# Designing a minibinder against a Streptomyces dehydratase

Start with a cysteine. It sits on a target helix, and that helix, a neighbouring strand and nearby loops form our site. The target is a putative pterin-4-alpha-carbinolamine dehydratase from an unclassified Streptomyces. Every structure and binding effect here is computed, not measured.

The target: MPSDPLSQKEIEDRLRELPGWAFEDDRIERTYRVDSHRAASALVSHICVVQDELNHHSELTLGYNTVRLSVNSHDAGGVVTEKDFALAERVETLAPAHGAA

Our 78-residue starting binder: DPFPLMRIRFVDGEYRVTVETNKGEGTVDITFAEFDRLMRAPELAESPDYRVPIFEFDENGTVTAIYLEHNGERERIR

Predicted starting complex, target first:
Amino acid sequence: MPSDPLSQKEIEDRLRELPGWAFEDDRIERTYRVDSHRAASALVSHICVVQDELNHHSELTLGYNTVRLSVNSHDAGGVVTEKDFALAERVETLAPAHGAA
Amino acid sequence: DPFPLMRIRFVDGEYRVTVETNKGEGTVDITFAEFDRLMRAPELAESPDYRVPIFEFDENGTVTAIYLEHNGERERIR
């Protein structure tokens, strides 16, 4: 079932708990930096596993030593919902194991 | 930096990957098989079999070849 859109204030409140994440153009996003391309690739692979588990997917950009994640909810009309924060929180939990900052 | 970016999106029930040259000067779509080969390295991250994608460009910035490099040897995949 689609989640309800979050208000601007709700988004801002949730972002207070997620340093490094930003709200832009009706999406939440973050760029992780890692120590190698190998680590960046591993991080992307792990994020894809989590996205499949949640059945909620983002736009990922893999650079040499960076991973950018940008997400909103298409089924809610292209806006940020609780599902987007659920993904962000799962990624925050897994990121330290990859050395991601 | 000439290292390309890979944009990974999920569209119509499948992952789609667009390889973009740095600064957006050229793009090429890669197949799921090519993407999977590039991404297998994370599953083997602690293995000497990890492979690094290498991109070649022409004078106009268009990607003309994609390789996987491992221990100084390259395997062409496009």
């Amino acid at each position: 079932m689609p989640s309800d859109p979050l208000s601007q204030k709700e988004i801002e409140d949730r972002l207070r708990e997620l340093p490094g994440w930003a709200f832009e153009d009706d999406r939440i996003e973050r760029t992780y930096r890692v120590d190698s391309h190998r680590a960046a690739s591993a991080l992307v692979s792990h994020i894809c596993v989590v996205q499949d588990e949640l059945n909620h997917h983002s736009e990922l950009t893999l650079g040499y030593n960076t991973v950018r994640l940008s997400v909103n909810s298409h089924d809610a009309g292209g806006v940020v919902t609780e599902k987007d924060f659920a993904l962000a929180e799962r990624v925050e939990t897994l990121a330290p194991a990859h050395g991601a900052a | 930096d000439p290292f390309p970016l890979m944009r990974i999106r999920f569209v119509d029930g499948e992952y789609r990957v667009t390889v973009e040259t740095n600064k957006g000067e050229g793009t090429v779509d890669i197949t799921f098989a090519e993407f999977d080969r590039l991404m297998r390295a994370p599953e083997l991250a602690e293995s000497p079999d990890y492979r690094v994608p290498i991109f070649e460009f022409d004078e106009n910035g268009t990607v003309t070849a994609i390789y996987l490099e491992h221990n100084g040897e390259r395997e062409r995949i496009r």

The binder's first strand pairs with the target's, Met6 and Ile8 making backbone hydrogen bonds to target Leu62 and Leu60. Binder Tyr15 lies against our cysteine, Cys48, and binder Met39 against target Val44. We compare each variant with the incumbent, the best design so far.

## 1. L5I and S47A

Seemingly, this variant's predicted affinity is about the same as the incumbent's. Isoleucine, like leucine, only grazes target Thr61 and Leu62, and binder position 47 has no steady contact either way. We keep the starting design.

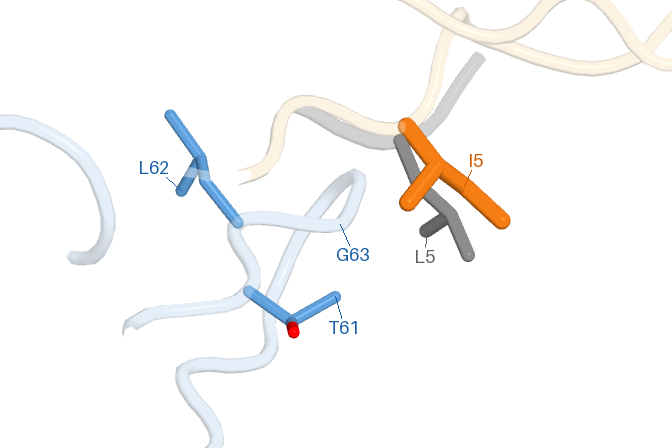
L5I beside target Thr61, Leu62 and Gly63, with the old side chain gray, the new orange and target residues blue. Throughout, dashed lines are the polar contacts of just the one model drawn; the text follows the consensus of the predictions, so the two can differ.

## 2. Y15W and M39Q

Following Y15W and M39Q, predicted binding is reduced, and no reliable pose emerges. Binder Tyr15 had hydrogen-bonded to target Cys48, Gln51 and Asp52; tryptophan is bulkier and lacks the hydroxyl. Glutamine puts a polar group where methionine covered target Val44. Either could be responsible.

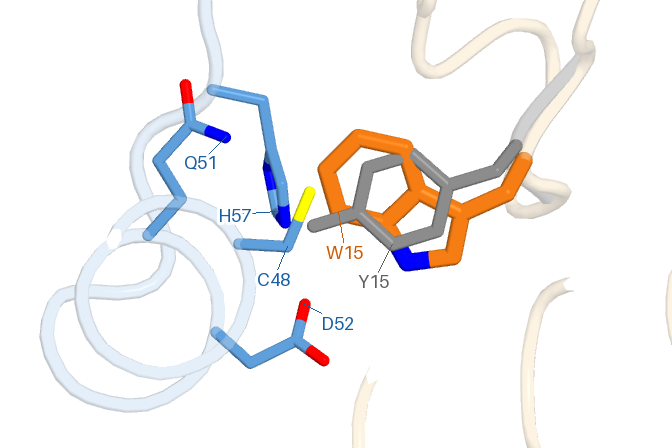
Y15W with target Cys48, Gln51, Asp52 and His57.

## 3. F32H and E34Q

For F32H with E34Q, predicted binding is higher. Neither helix position had a steady contact, but binder His32 now hydrogen-bonds to target Asp52, offering the carboxylate a donor that phenylalanine lacks. Binder Phe35 also settles on target Cys48, while binder Tyr15 loses two hydrogen bonds. Gln34 makes no steady contact, yet we cannot separate the two substitutions. Both go forward.

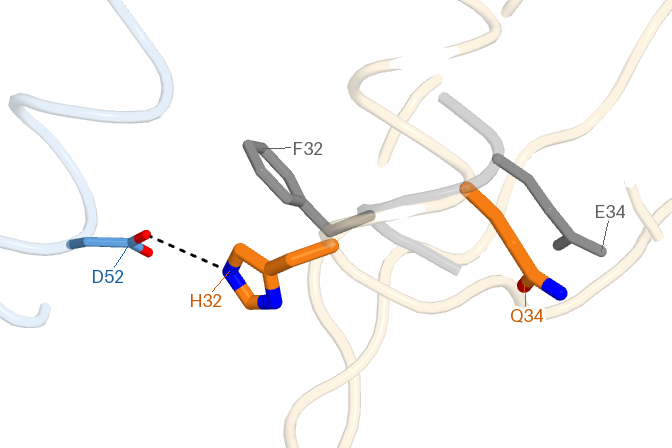
F32H and E34Q with target Asp52, the old binder laid onto the new pose.

## 4. P4D

The P4D variant's computed affinity exceeds the incumbent's. Both residues merely brush the target, but further along the binder's strand, Met6 and Ile8 gain packing against target Leu62 and Leu60. Perhaps removing proline's ring lets the strand settle. We keep Asp4.

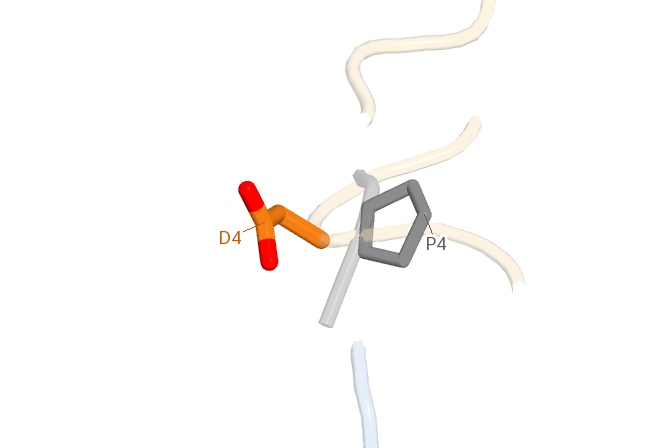
P4D, with no target residue close enough to draw.

## 5. R7S and F35N

Following R7S and F35N, predicted binding is greatly reduced. Binder position 7 is only lightly engaged before and after, whereas small, polar Asn35 gives up phenylalanine's packing on target Cys48. The pose shifts, and binder His32 loses target Asp52. Losing that hydrophobic cover may contribute, though the pair is untangled no further.

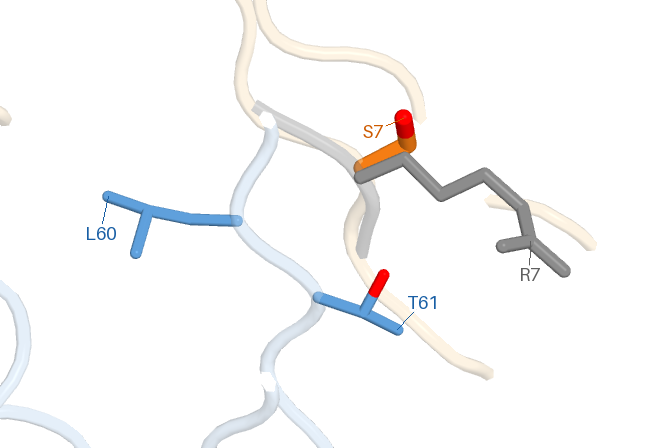
R7S with target Leu60 and Thr61.

## 6. F10R and F35L

For F10R with F35L, modelled binding is roughly steady. Binder Arg10 keeps phenylalanine's contact with target His57 and adds a salt bridge to Asp52. Meanwhile, binder His32 loses its bond to that aspartate, and Leu35 scarcely reaches target Cys48. Gains and losses may cancel, and the incumbent stays.

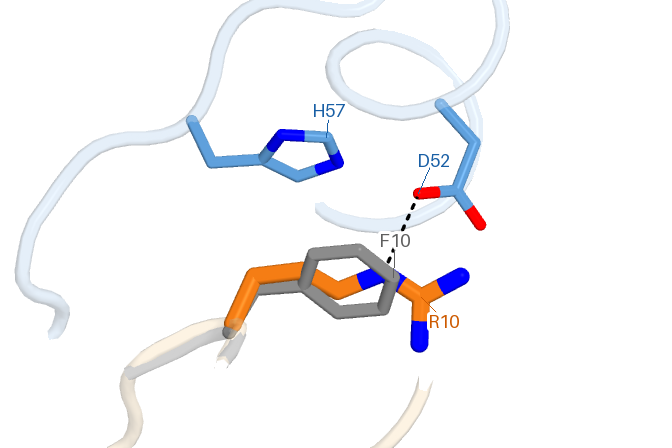
F10R with target Asp52 and His57.

## 7. D1V and I8F

This variant's predicted affinity falls below the incumbent's. Binder Val1 loses aspartate's faint touch on target Tyr64. Binder Phe8 keeps the backbone bond and packing with target Leu60 and reaches Leu62 too. These contacts don't explain the drop.

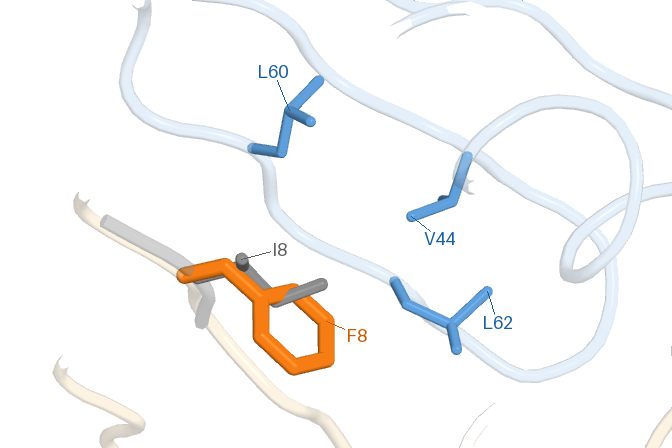
I8F with target Val44, Leu60 and Leu62.

## 8. F10L and M39W

Following F10L and M39W, computed binding is reduced. Binder Leu10 still rests on target His57. Tryptophan extends methionine's reach from target Val44 and Leu62 to Ser41 and Ser45, but binder Met6, Tyr15 and Pro42 each lose packing. The large ring may crowd its neighbours, although it is not tested alone.

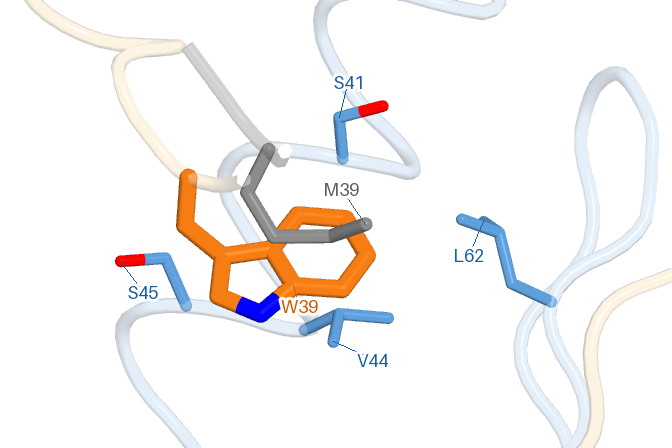
M39W with target Ser41, Val44, Ser45 and Leu62.

## 9. M6K and F10L

For M6K with F10L, predicted binding is far lower, with no dependable pose. Binder Met6 had lain against target Leu62, and Phe10 against His57. Leu10 was compatible with a pose in the previous variant, so suspicion falls on lysine, whose charge should suit a leucine surface poorly. That remains an inference.

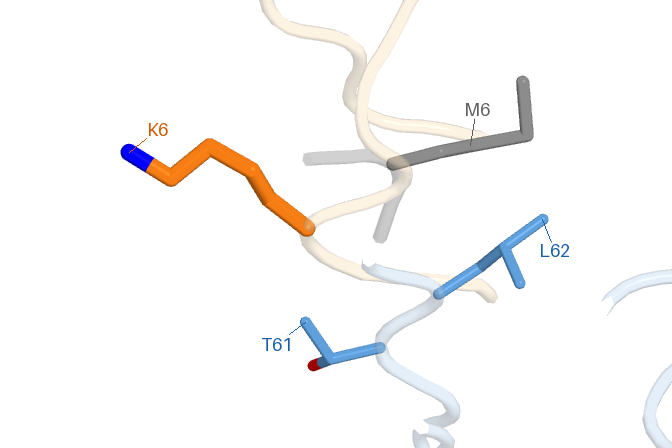
M6K with target Thr61 and Leu62, the variant laid onto the earlier design's pose.

## 10. D1H and F35Y

This variant's expected affinity is lower than the incumbent's. Binder His1 packs against target Tyr64, which aspartate only grazed, and Tyr35 stays on target Cys48. However, binder Met6, Ile8 and Met39 lose packing against the target's strand leucines. The added hydroxyl might disturb the fit, but we cannot assign blame.

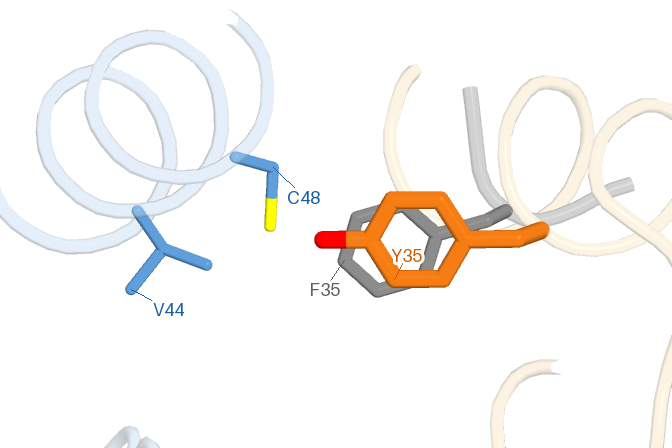
F35Y with target Val44 and Cys48.

## 11. P42L and A45S

Following P42L and A45S, predicted binding is greatly enhanced. Binder Pro42 had packed against target His37, Arg38 and Ser41; leucine touches them only lightly. Binder position 45, previously without steady contact, now hydrogen-bonds to target Arg38 through both backbone and side chain. Binder Met39 and Glu43 gain packing on target Ser41, and binder Arg7 forms a salt bridge with target Glu59.

Removing proline may let the helix end reseat while serine supplies a hydroxyl. Notice that the same leucine packing disappears as in the previous variant, so that loss alone cannot decide an outcome. Both substitutions go forward.

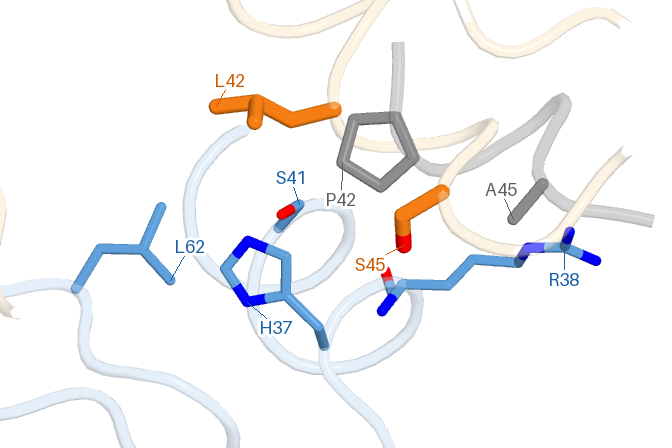
P42L and A45S with target His37, Arg38, Ser41 and Leu62.

## 12. L5G

For L5G, modelled binding is lower. Binder Leu5 packs on target Thr61 in the incumbent, and glycine has no side chain to do so. Its flexibility probably also loosens the strand.

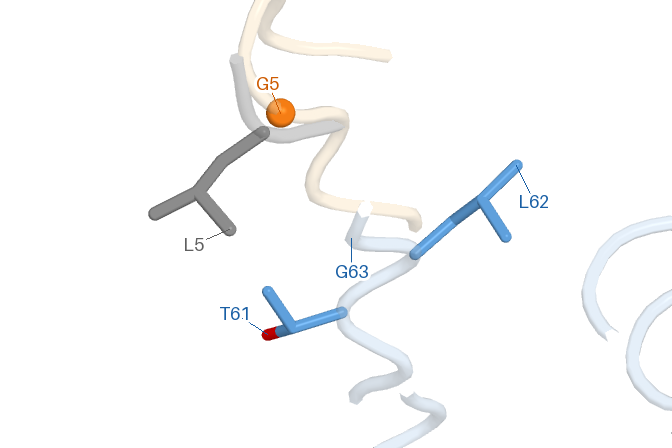
L5G with target Thr61, Leu62 and Gly63.

## 13. L42T

The L42T variant's predicted affinity is below the incumbent's. Threonine packs more closely than leucine on target His37 and Ser41, yet binder Ser45 loses its bond to target Arg38's backbone, and binder Glu46 its bond to target Tyr64. Leucine may matter mainly by positioning the following loop.

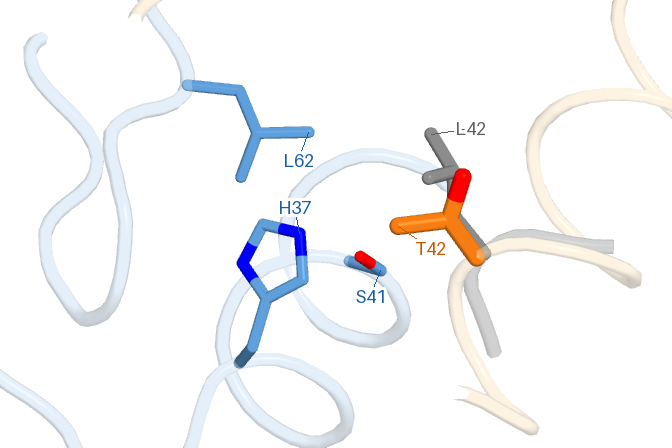
L42T with target His37, Ser41 and Leu62.

## 14. R7E and R9E

Following R7E and R9E, computed binding is essentially unaltered. Binder position 7 loses its salt bridge to target Glu59, and Glu9 puts a like charge beside that residue. We might expect a penalty, but these charges apparently matter little. The arginines stay.

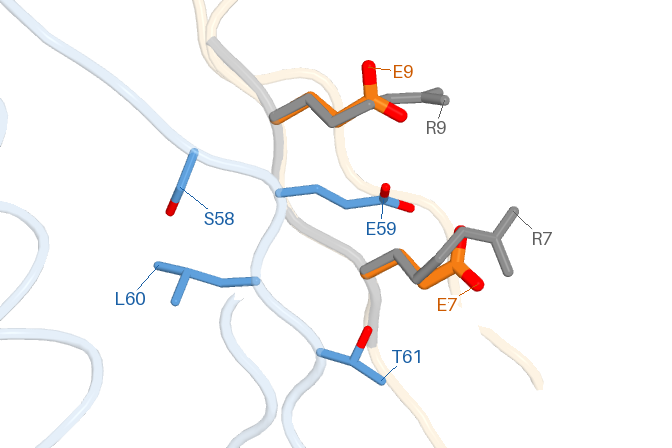
R7E and R9E with target Ser58, Glu59, Leu60 and Thr61.

## 15. R7Q and L42R

For R7Q with L42R, predicted binding is much lower. Binder Gln7 loses the salt bridge to target Glu59, a loss just tolerated. Binder Arg42 hydrogen-bonds to target His37, but the two loop bonds that vanished with threonine vanish again. That points toward position 42 without isolating it.

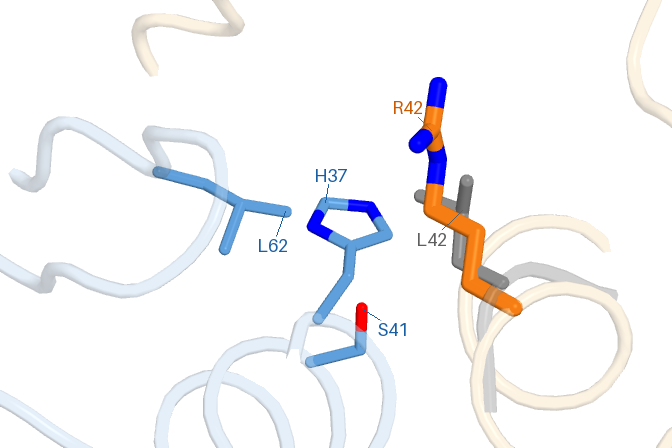
L42R with target His37, Ser41 and Leu62.

## 16. L5M and L44I

This variant's modelled affinity roughly matches the incumbent's. Binder Met5 preserves the packing on target Thr61, and Ile44 gives up only a glancing contact with target Arg38. Both swaps conserve hydrophobic character, and the incumbent stands.

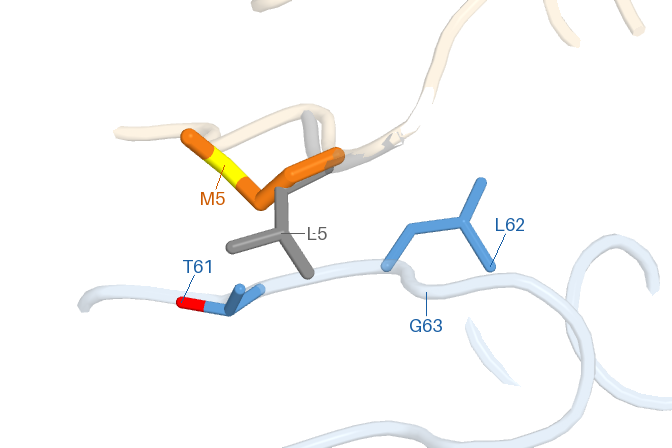
L5M with target Thr61, Leu62 and Gly63.

## 17. R9H

Following R9H, predicted binding is about unchanged. Histidine leaves target Glu59 and just brushes Ser58, while binder Arg7 loses its salt bridge. Again, Glu59 looks dispensable as a partner, and we retain the incumbent.

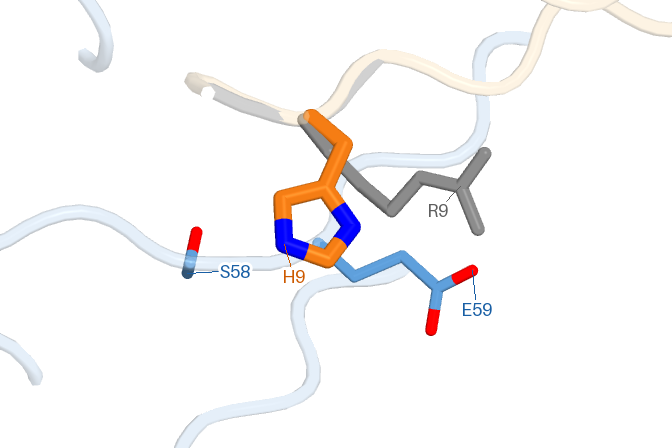
R9H with target Ser58 and Glu59.

## What this target wants

The best design carries P4D, F32H, E34Q, P42L and A45S. It is predicted to bind far better than the start, with a confidently modelled interface.

Its sequence: DPFDLMRIRFVDGEYRVTVETNKGEGTVDITHAQFDRLMRALELSESPDYRVPIFEFDENGTVTAIYLEHNGERERIR

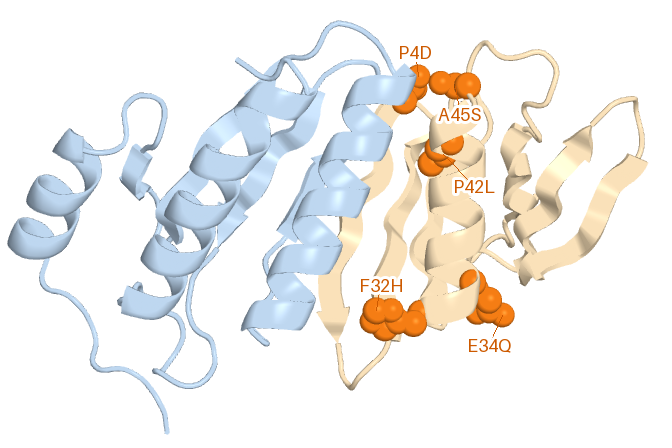
The final complex, with the target pale blue, the binder pale orange and side chains that differ from the start as orange spheres.

The predictions favor a paired strand, with binder Met6 and Ile8 bonded to the backbone of target Leu62 and Leu60. They prefer aspartate to proline at binder position 4, and a hydrophobic side chain at 5 against target Thr61. Charge near target Glu59 seems negotiable.

Along the target's helix, they favor a hydrogen-bond donor for Asp52, here binder His32, and nonpolar cover for Cys48 and Val44, here binder Phe35 and Met39. Binder Leu42 appears to support a polar loop in which Ser45 bonds to target Arg38 and Glu46 to target Tyr64.

In the binder, the predictions argue against glycine at 5 and threonine at 42. More tentatively, because they come in pairs, avoid lysine at 6, arginine at 42, asparagine or tyrosine at 35, glutamine at 39, and bulkier rings at 8, 15 and 39. Extra contact at one position is repeatedly not enough to improve predicted binding.